User: On this target, an mRNA interferase from bacteria, one leucine stands out: it sits in a loop and a small helical binder crowds around it. What makes a binder better here? The chains are:
Target: MPSMISYSRGDVILVDIAFSGAVGHKRRPAVVISTDTFNSAGIKLIVSAITSNLTPPFRPGDSWLNDWRGAGLLKPSAVRGVGATVDKSEIIRKLGILSARDFAMIEDAIAEIPGFHR
Starting binder: MLSEKEAKKEAKKLFEANPFPKGLDLVIEFFKEQGYEEIAKILEDAKKGFKDEEKLRNAVEAYLAIYED

This is the structural model for those sequences.
Amino acid sequence: MPSMISYSRGDVILVDIAFSGAVGHKRRPAVVISTDTFNSAGIKLIVSAITSNLTPPFRPGDSWLNDWRGAGLLKPSAVRGVGATVDKSEIIRKLGILSARDFAMIEDAIAEIPGFHR
Amino acid sequence: MLSEKEAKKEAKKLFEANPFPKGLDLVIEFFKEQGYEEIAKILEDAKKGFKDEEKLRNAVEAYLAIYED
Repeated sequence: MPSMISYSRGDVILVDIAFSGAVGHKRRPAVVISTDTFNSAGIKLIVSAITSNLTPPFRPGDSWLNDWRGAGLLKPSAVRGVGATVDKSEIIRKLGILSARDFAMIEDAIAEIPGFHR
Repeated sequence: MLSEKEAKKEAKKLFEANPFPKGLDLVIEFFKEQGYEEIAKILEDAKKGFKDEEKLRNAVEAYLAIYED
């Protein structure tokens, strides 16, 4: 029986891709930021990388997580505001879900990158 | 002496070969033996901080697989 794994906004996942295009594969945590409509339209998700490198300076869209343990992470972590497109096939596993508080903060920070107005 | 990445690869093998939660205790001791006391402390703190054993196991497995520059 086939099973469908669905991904929703705020899901924390481990992905195996090269964000920088450098040598080798990187396996890193990321949070799903794309909508259910986008997620269901094909094989793509839009995600933001999660990093434990908290050294300043922060760039626009970056946000520290308040409850990284609740999200399934072992270290204090931040979400990088720059998004990336990944294929669902590149997902290794689901780690958890961001708290509503953390996701709302990330959502606000990311909205500034494309310059949303009105 | 193993690099952090090499140590994580060896720790992953140890974690997979030994049933949780004993596998986690072995991994913690392995990092101490390799001189990675900061990593061992992260894992010890996780044992204390997580209330859900399955979430802890998943978080440790993911941590050992993370590649960051």

Model: That leucine is the target's Leu74. In the starting model, the binder's Ile42, Phe50, Ala59 and Tyr63 all pack against it. Nearby, binder Glu61 pairs with target Arg93, and binder Tyr67 lies along target Lys26 and Arg27. Structures and outcomes alike are computed here; none has been measured.

User: Take the mutant V60G + Y63N, both in the binder's helix 4. What happens?

Model: Predicted affinity falls sharply, so the parent stays. Val60 only grazes Leu74, while Tyr63 packs on it. The mutant has no reliably placed complex, so there are no new contacts to read. Glycine tends to loosen helices and asparagine is far more polar than tyrosine; either could be to blame.

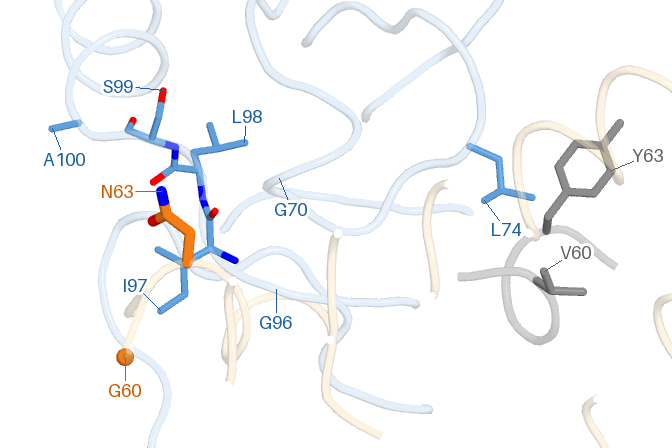
Close-up of V60G + Y63N laid onto the earlier design's pose, old side chains gray, new ones orange, and target residues, including Leu74, blue. These views use one predicted model apiece and draw its polar contacts as dashes; the text counts only contacts that most of the models share.

User: And K55L + I66G, one in helix 4 and one in the loop after it?

Model: The predicted effect is positive, and both mutations enter the parent. Lys55 hardly meets target Gly70, whereas Leu55 packs on it. Gly66 gives up Ile66's packing on Pro29, but the pose shifts and Tyr67 takes up that proline, losing its backbone pairing with Arg27. Phe50 also reaches Gly72, while Ile42 leaves Leu74. A nonpolar side chain may suit position 55 better, though the two mutations are not separated.

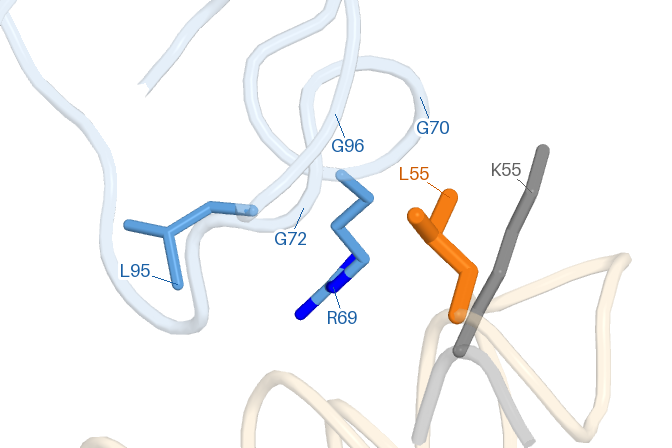
Close-up of K55L, with target Arg69, Gly70, Gly72, Leu95 and Gly96.

User: What does L55R + D69E do, the second being near the binder's C-terminus?

Model: It is far inferior by the score, and the parent is kept. Arg55 swaps packing on Gly70 for a hydrogen bond to that residue's backbone. Asp69 had a salt bridge with target Lys75 and a backbone hydrogen bond to Thr51; Glu69 loses both, keeping only its contacts with Ser52. Asn58 also drops its bond to the Lys94 backbone. Glutamate has the same charge but is longer, so size may matter at position 69.

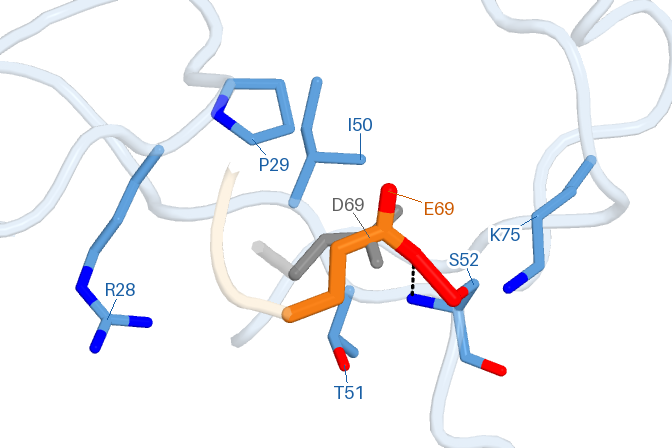
Close-up of D69E, with target Arg28, Pro29, Ile50, Thr51, Ser52 and Lys75.

User: Consider F50Y + Y67E, both in binder loops.

Model: Predicted affinity falls, though not drastically, and neither mutation is kept. Tyr50 gains hydrogen bonds to the backbone of Arg69 and Leu73 but loses Gly72. Glu67 holds on to Arg27, partly through backbone hydrogen bonds, yet gives up packing on Leu14 and Pro29. The lost aromatic surface at 67 is a plausible cause, outweighing small gains by Ile42, Asn58 and Ala59.

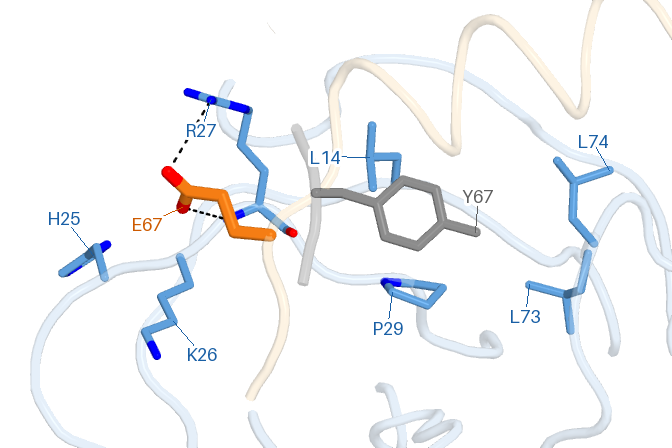
Close-up of Y67E, with target Leu14, His25, Lys26, Arg27, Pro29, Leu73 and Leu74.

User: How about F50R + L55I?

Model: The predicted effect is strongly negative; the parent stands. Phe50 packs on Arg69, Gly72 and Leu74, and Leu55 on Gly70, but the mutant yields no dependable pose. An arginine at 50 would bring positive charge towards Arg69, which may be the larger problem, since isoleucine is as nonpolar as leucine.

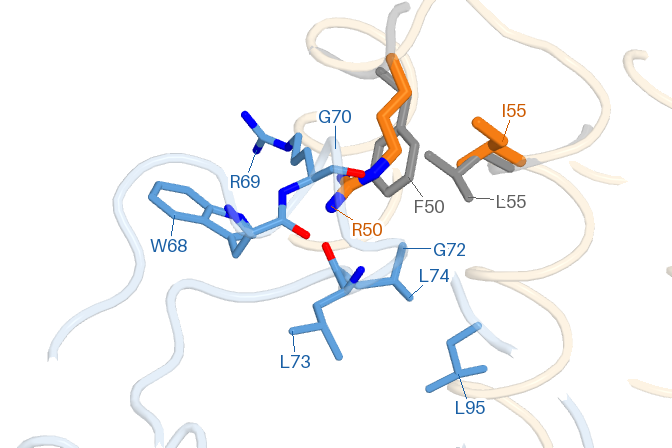
Close-up of F50R + L55I laid onto the earlier design's pose, with target Trp68, Arg69, Gly70, Gly72, Leu73, Leu74 and Leu95.

User: What about L26K + G49R, in helices 2 and 3?

Model: This mutant is superior by the score and becomes the parent. Position 26 has no steady target contact before or after. Gly49 merely brushes Arg69; Arg49 packs on it and hydrogen-bonds to the backbone of Arg69 and Leu73. Those bonds may outweigh the closeness of two positive charges, but the pair is tested only together.

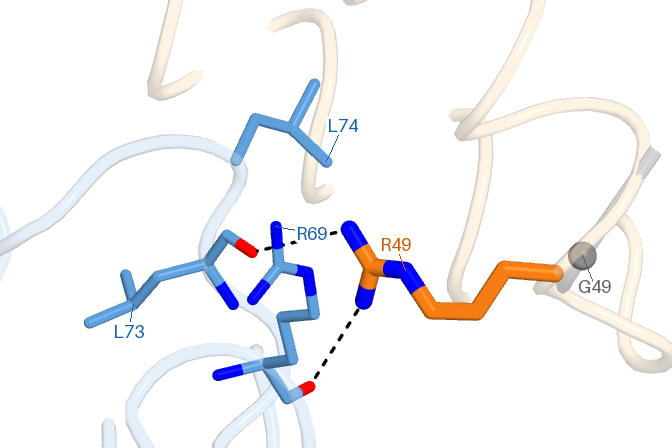
Close-up of G49R, the old binder laid onto the new pose, with target Arg69, Leu73 and Leu74.

User: Try A46M + Y63N, in helices 3 and 4.

Model: Predicted affinity drops steeply, and the parent is unchanged. Ala46 packs on Leu74, and Tyr63 on Leu74 and Lys75; with both replaced, the model finds no trustworthy placement. Extra bulk at 46 or the polar asparagine at 63 could be responsible.

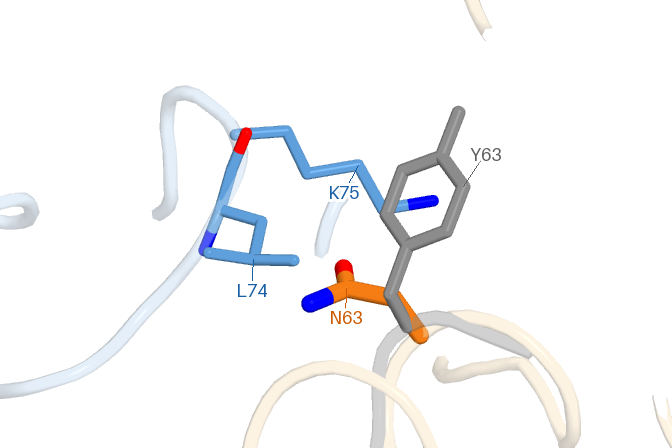
Close-up of Y63N laid onto the earlier design's pose, with target Leu74 and Lys75.

User: And R49K + L56I, which keeps the positive charge at 49?

Model: It is much inferior by the score, so Arg49 and Leu56 remain. Arg49's backbone hydrogen bonds and its packing on Arg69 can no longer be traced, because the pose is unreliable. Leu56 has no steady target contact to lose. Lysine has fewer hydrogen-bonding groups than arginine, so charge alone may not be enough at 49.

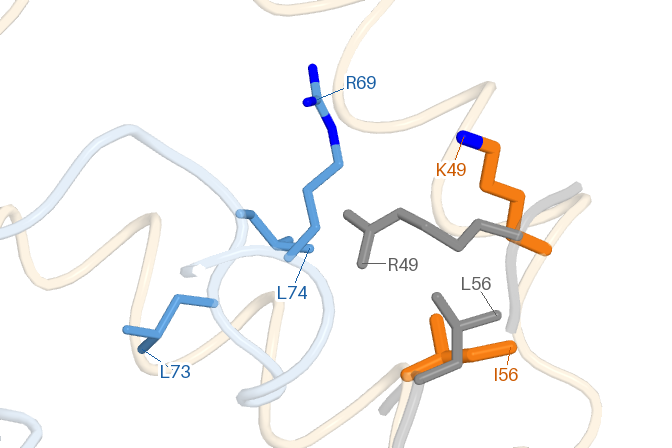
Close-up of R49K + L56I, with target Arg69, Leu73 and Leu74.

User: What if both positions revert, as R49G + G66I?

Model: The predicted effect is heavily negative, and the parent holds. Gly49 loses the hydrogen bonds and the packing on Arg69. Ile66 only skims Leu14 and Arg27. As the pose shifts, Ile42, Phe50 and Leu55 gain packing, but Ala46 leaves Leu74 and Glu61 loses its salt bridge with Arg27. Losing Arg49's polar contacts may cost more than the new packing returns, although Ile66 could contribute.

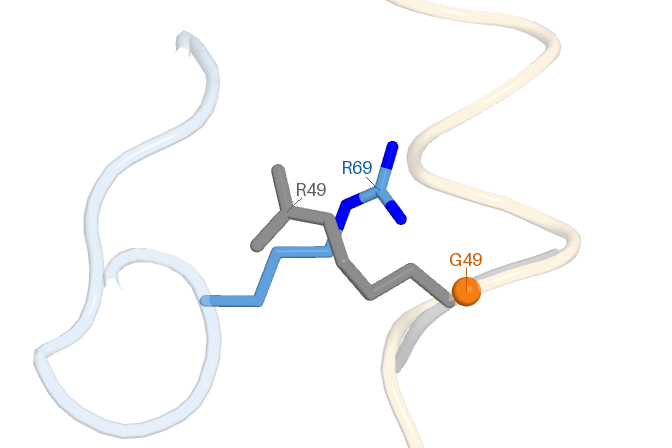
Close-up of R49G, the old binder laid onto the new pose, with target Arg69.

User: Now E61W + Y67N, in helix 4 and the loop beyond.

Model: Predicted affinity falls a long way; neither is adopted. Glu61 packs on Leu14 and Arg93 and forms salt bridges with Arg27 and Arg93. Trp61 packs on all three but has no charge to pair. Tyr67 spans Arg28, Pro29, Ile50, Thr51, Ser52 and Lys75 and hydrogen-bonds to Ser77; Asn67 keeps none of this, touching Lys26 and the Arg27 backbone instead. Lost charge pairing and lost aromatic surface are both likely contributors.

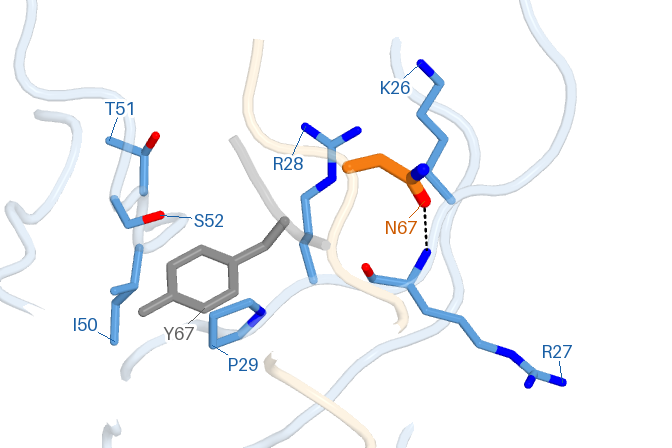
Close-up of Y67N, with target Lys26, Arg27, Arg28, Pro29, Ile50, Thr51 and Ser52.

User: And E61Y + E68Y?

Model: The mutant is inferior by the score, by a moderate margin, and is set aside. Tyr61 still packs on Leu14 and Arg93 but loses both salt bridges. Tyr68 adds packing on Ser52, Leu73, Leu74 and Lys75, plus a hydrogen bond to the Leu74 backbone. Meanwhile Tyr67 leaves Pro29 and Ile50, and Ala46 leaves Leu74. The missing negative charge among arginines may explain why so much new contact does not pay.

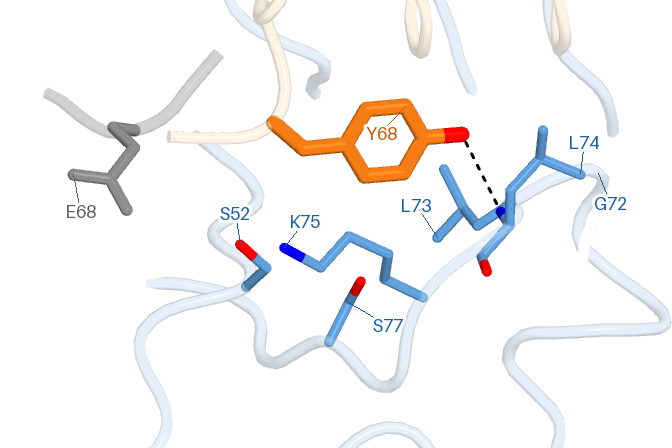
Close-up of E68Y, the old binder laid onto the new pose, with target Ser52, Gly72, Leu73, Leu74, Lys75 and Ser77.

User: Does Y63W + E68Q, which keeps an aromatic at 63, change anything?

Model: Yes, for the worse: predicted affinity falls sharply, and the parent remains. Tyr63's packing on Leu74 and Lys75 and the backbone hydrogen bonds from Glu68 to Thr51 and Ser52 vanish along with any confident pose. Tryptophan is larger than tyrosine and may not fit, but the glutamine is not ruled out.

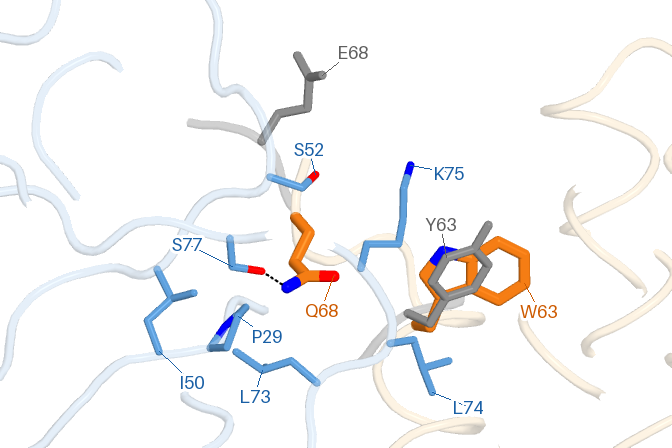
Close-up of Y63W + E68Q, with target Pro29, Ile50, Ser52, Leu73, Leu74, Lys75 and Ser77.

User: What of A62M + E68F?

Model: The predicted effect is severely negative, so both originals stay. Ala62 packs on Leu14 and Leu95, and Glu68 bonds through its backbone to Thr51 and Ser52. The model cannot settle the mutant on the target. Methionine's added bulk at 62 is one possible reason, phenylalanine at 68 another.

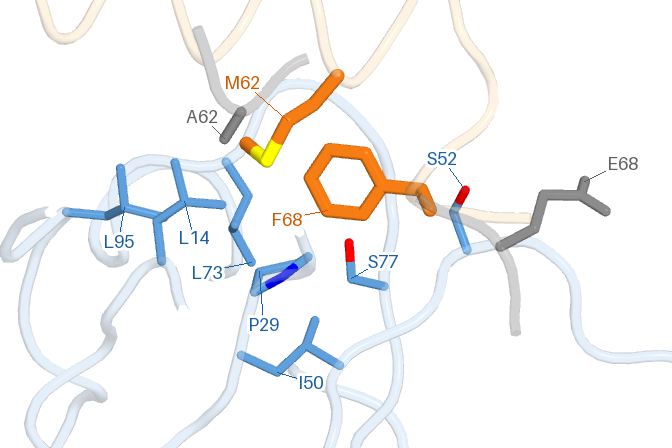
Close-up of A62M + E68F, with target Leu14, Pro29, Ile50, Ser52, Leu73, Ser77 and Leu95.

User: K22E + D52N lies in helix 2 and a loop. What does it do?

Model: Predicted affinity rises, and the parent now carries both mutations. Neither position has a steady target contact, before or after, so the contacts do not explain the gain.

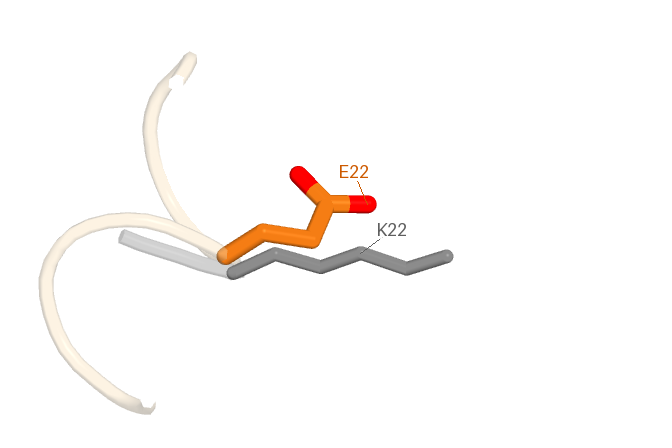
Close-up of K22E, with no target residue close enough to be drawn.

User: Next, K12Q + D69W, at opposite ends of the binder.

Model: It is inferior by the score, though not hugely, and is dropped. Gln12 removes a positive charge sitting near Arg27, which might have been expected to help. Trp69 packs on Arg28 but loses Asp69's salt bridge with Arg80. Tyr67 and Glu68 gain backbone hydrogen bonds in the 51–53 loop, without rescuing the result. The lost charge pair is the likelier cost.

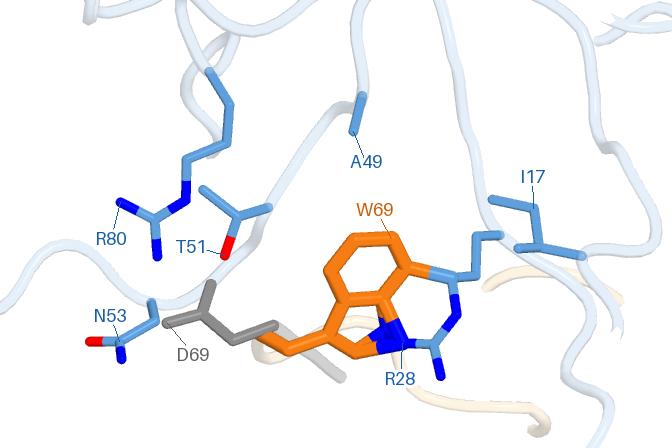
Close-up of D69W, with target Ile17, Arg28, Ala49, Thr51, Asn53 and Arg80.

User: And K8Y + A65F, in helices 1 and 4?

Model: The predicted effect is strongly negative; the parent is retained. Lys8 sits near Lys75, a like charge, and Tyr8 makes no steady contact. Phe65 packs on Arg27, which Ala65 only grazes, and Glu16 gains a salt bridge there. However, Arg49 loses its hydrogen bond to the Arg69 backbone. The bulky Phe65 may disturb the fit elsewhere.

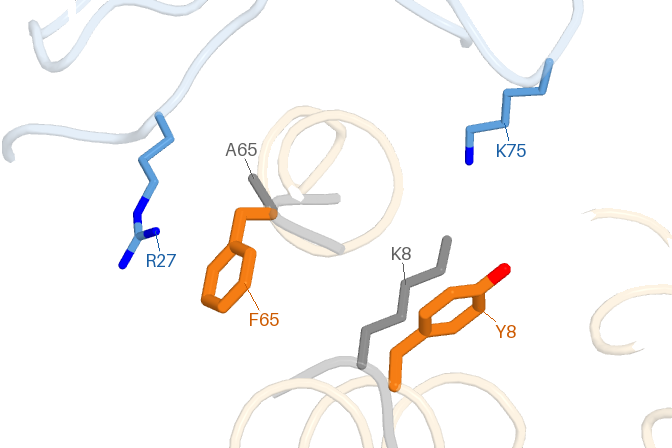
Close-up of K8Y + A65F, with target Arg27 and Lys75.

User: What does L55S + N58D do to helix 4?

Model: Predicted affinity falls steeply, and the parent is untouched. Leu55, by now only marginally near Lys94 and Leu95, becomes a serine with no steady contact. Asp58 gains a salt bridge with Arg93 but loses Asn58's hydrogen bond to the Lys94 backbone. Glu61 also stops packing on Arg93, and Ala62 on Leu14. A second acid beside Glu61 may compete for the same arginine.

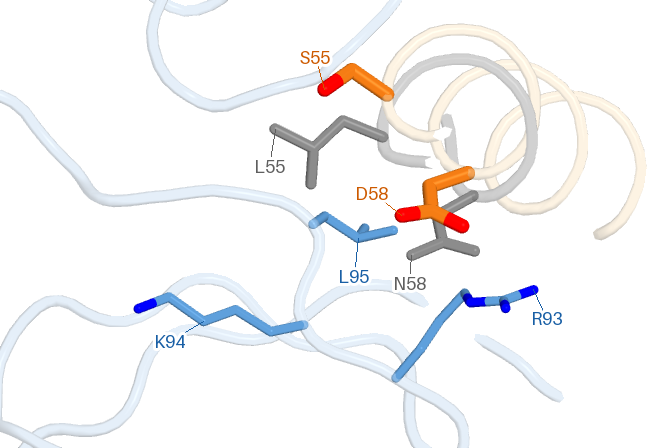
Close-up of L55S + N58D, with target Arg93, Lys94 and Leu95.

User: How does E22S + R49G fare?

Model: It is far inferior by the score, leaving the parent in place. Position 22 touches nothing steadily in either version. Gly49 loses the hydrogen bonds and packing around Arg69, and Ala46 leaves Leu74 as the pose shifts. Ile42, Phe50 and Tyr67 gain some packing. The lost arginine contacts are the most visible reason, though Ser22 could matter indirectly.

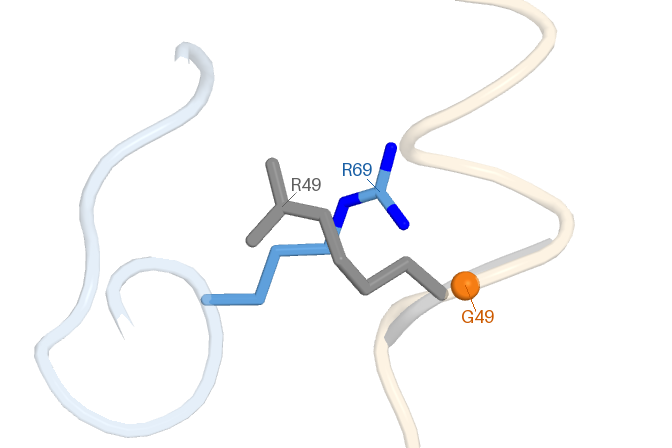
Close-up of R49G from the mutant E22S + R49G, the old binder laid onto the new pose, with target Arg69.

User: And Y36E + R49G, with position 36 in a loop?

Model: Predicted affinity again falls sharply, and the parent stays. Position 36 has no steady target contact before or after. Gly49 sheds the same polar contacts, and Ala46 again leaves Leu74, while Ile42, Phe50 and Leu55 gain packing. This fits a useful role for Arg49, without isolating it.

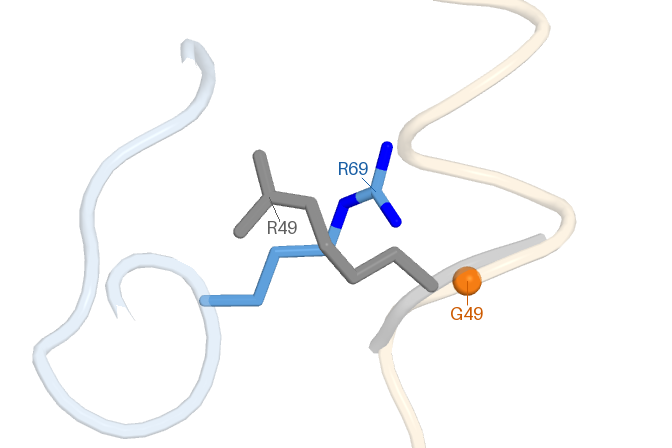
Close-up of R49G from the mutant Y36E + R49G, the old binder laid onto the new pose, with target Arg69.

User: Which design is best overall, then?

Model: The current parent, carrying K22E, L26K, G49R, D52N, K55L and I66G. It is far superior to the start by the score, with a confidently predicted interface. Whether it truly binds is unknown.
Final binder: MLSEKEAKKEAKKLFEANPFPEGLDKVIEFFKEQGYEEIAKILEDAKKRFKNEELLRNAVEAYLAGYED

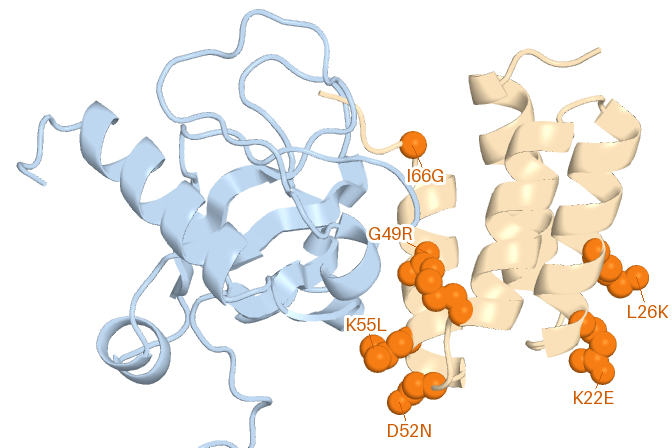
The whole final complex, target pale blue and binder pale orange, with the side chains that differ from the start as orange spheres.

User: So what does this target want from a binder?

Model: The predictions favor a compact nonpolar patch over Leu74, ringed by well-placed polar groups. Around that leucine, they favor tyrosine at 63, phenylalanine at 50 and small alanine at 46; alanine at 62 does the same job against Leu14 and Leu95. Asparagine or tryptophan at 63, arginine or tyrosine at 50, and methionine at 46 or 62 all appear in losing mutants.

The target's arginines favor acids: glutamate at 61 for Arg27 and Arg93, and aspartate at 69 for Arg80. Neutral aromatics at 61 lose those salt bridges, and neither glutamate nor tryptophan at 69 does well. Arginine at 49 appears valuable for reaching the backbone of Arg69 and Leu73; glycine and lysine there both accompany large predicted losses. Asparagine at 58 bonds to the Lys94 backbone, and aspartate does not replace that.

Tyrosine at 67 covers the stretch from Pro29 to Ser52 and reaches Ser77, which glutamate and asparagine do not match. Leucine at 55 is favored over the arginine, isoleucine and serine tried, although its contacts are slight in the final model.

What to avoid is added bulk where alanine already fits, and contact gained by giving up a charge pair. These lessons remain tentative, because every mutant combines two mutations and none isolates either one.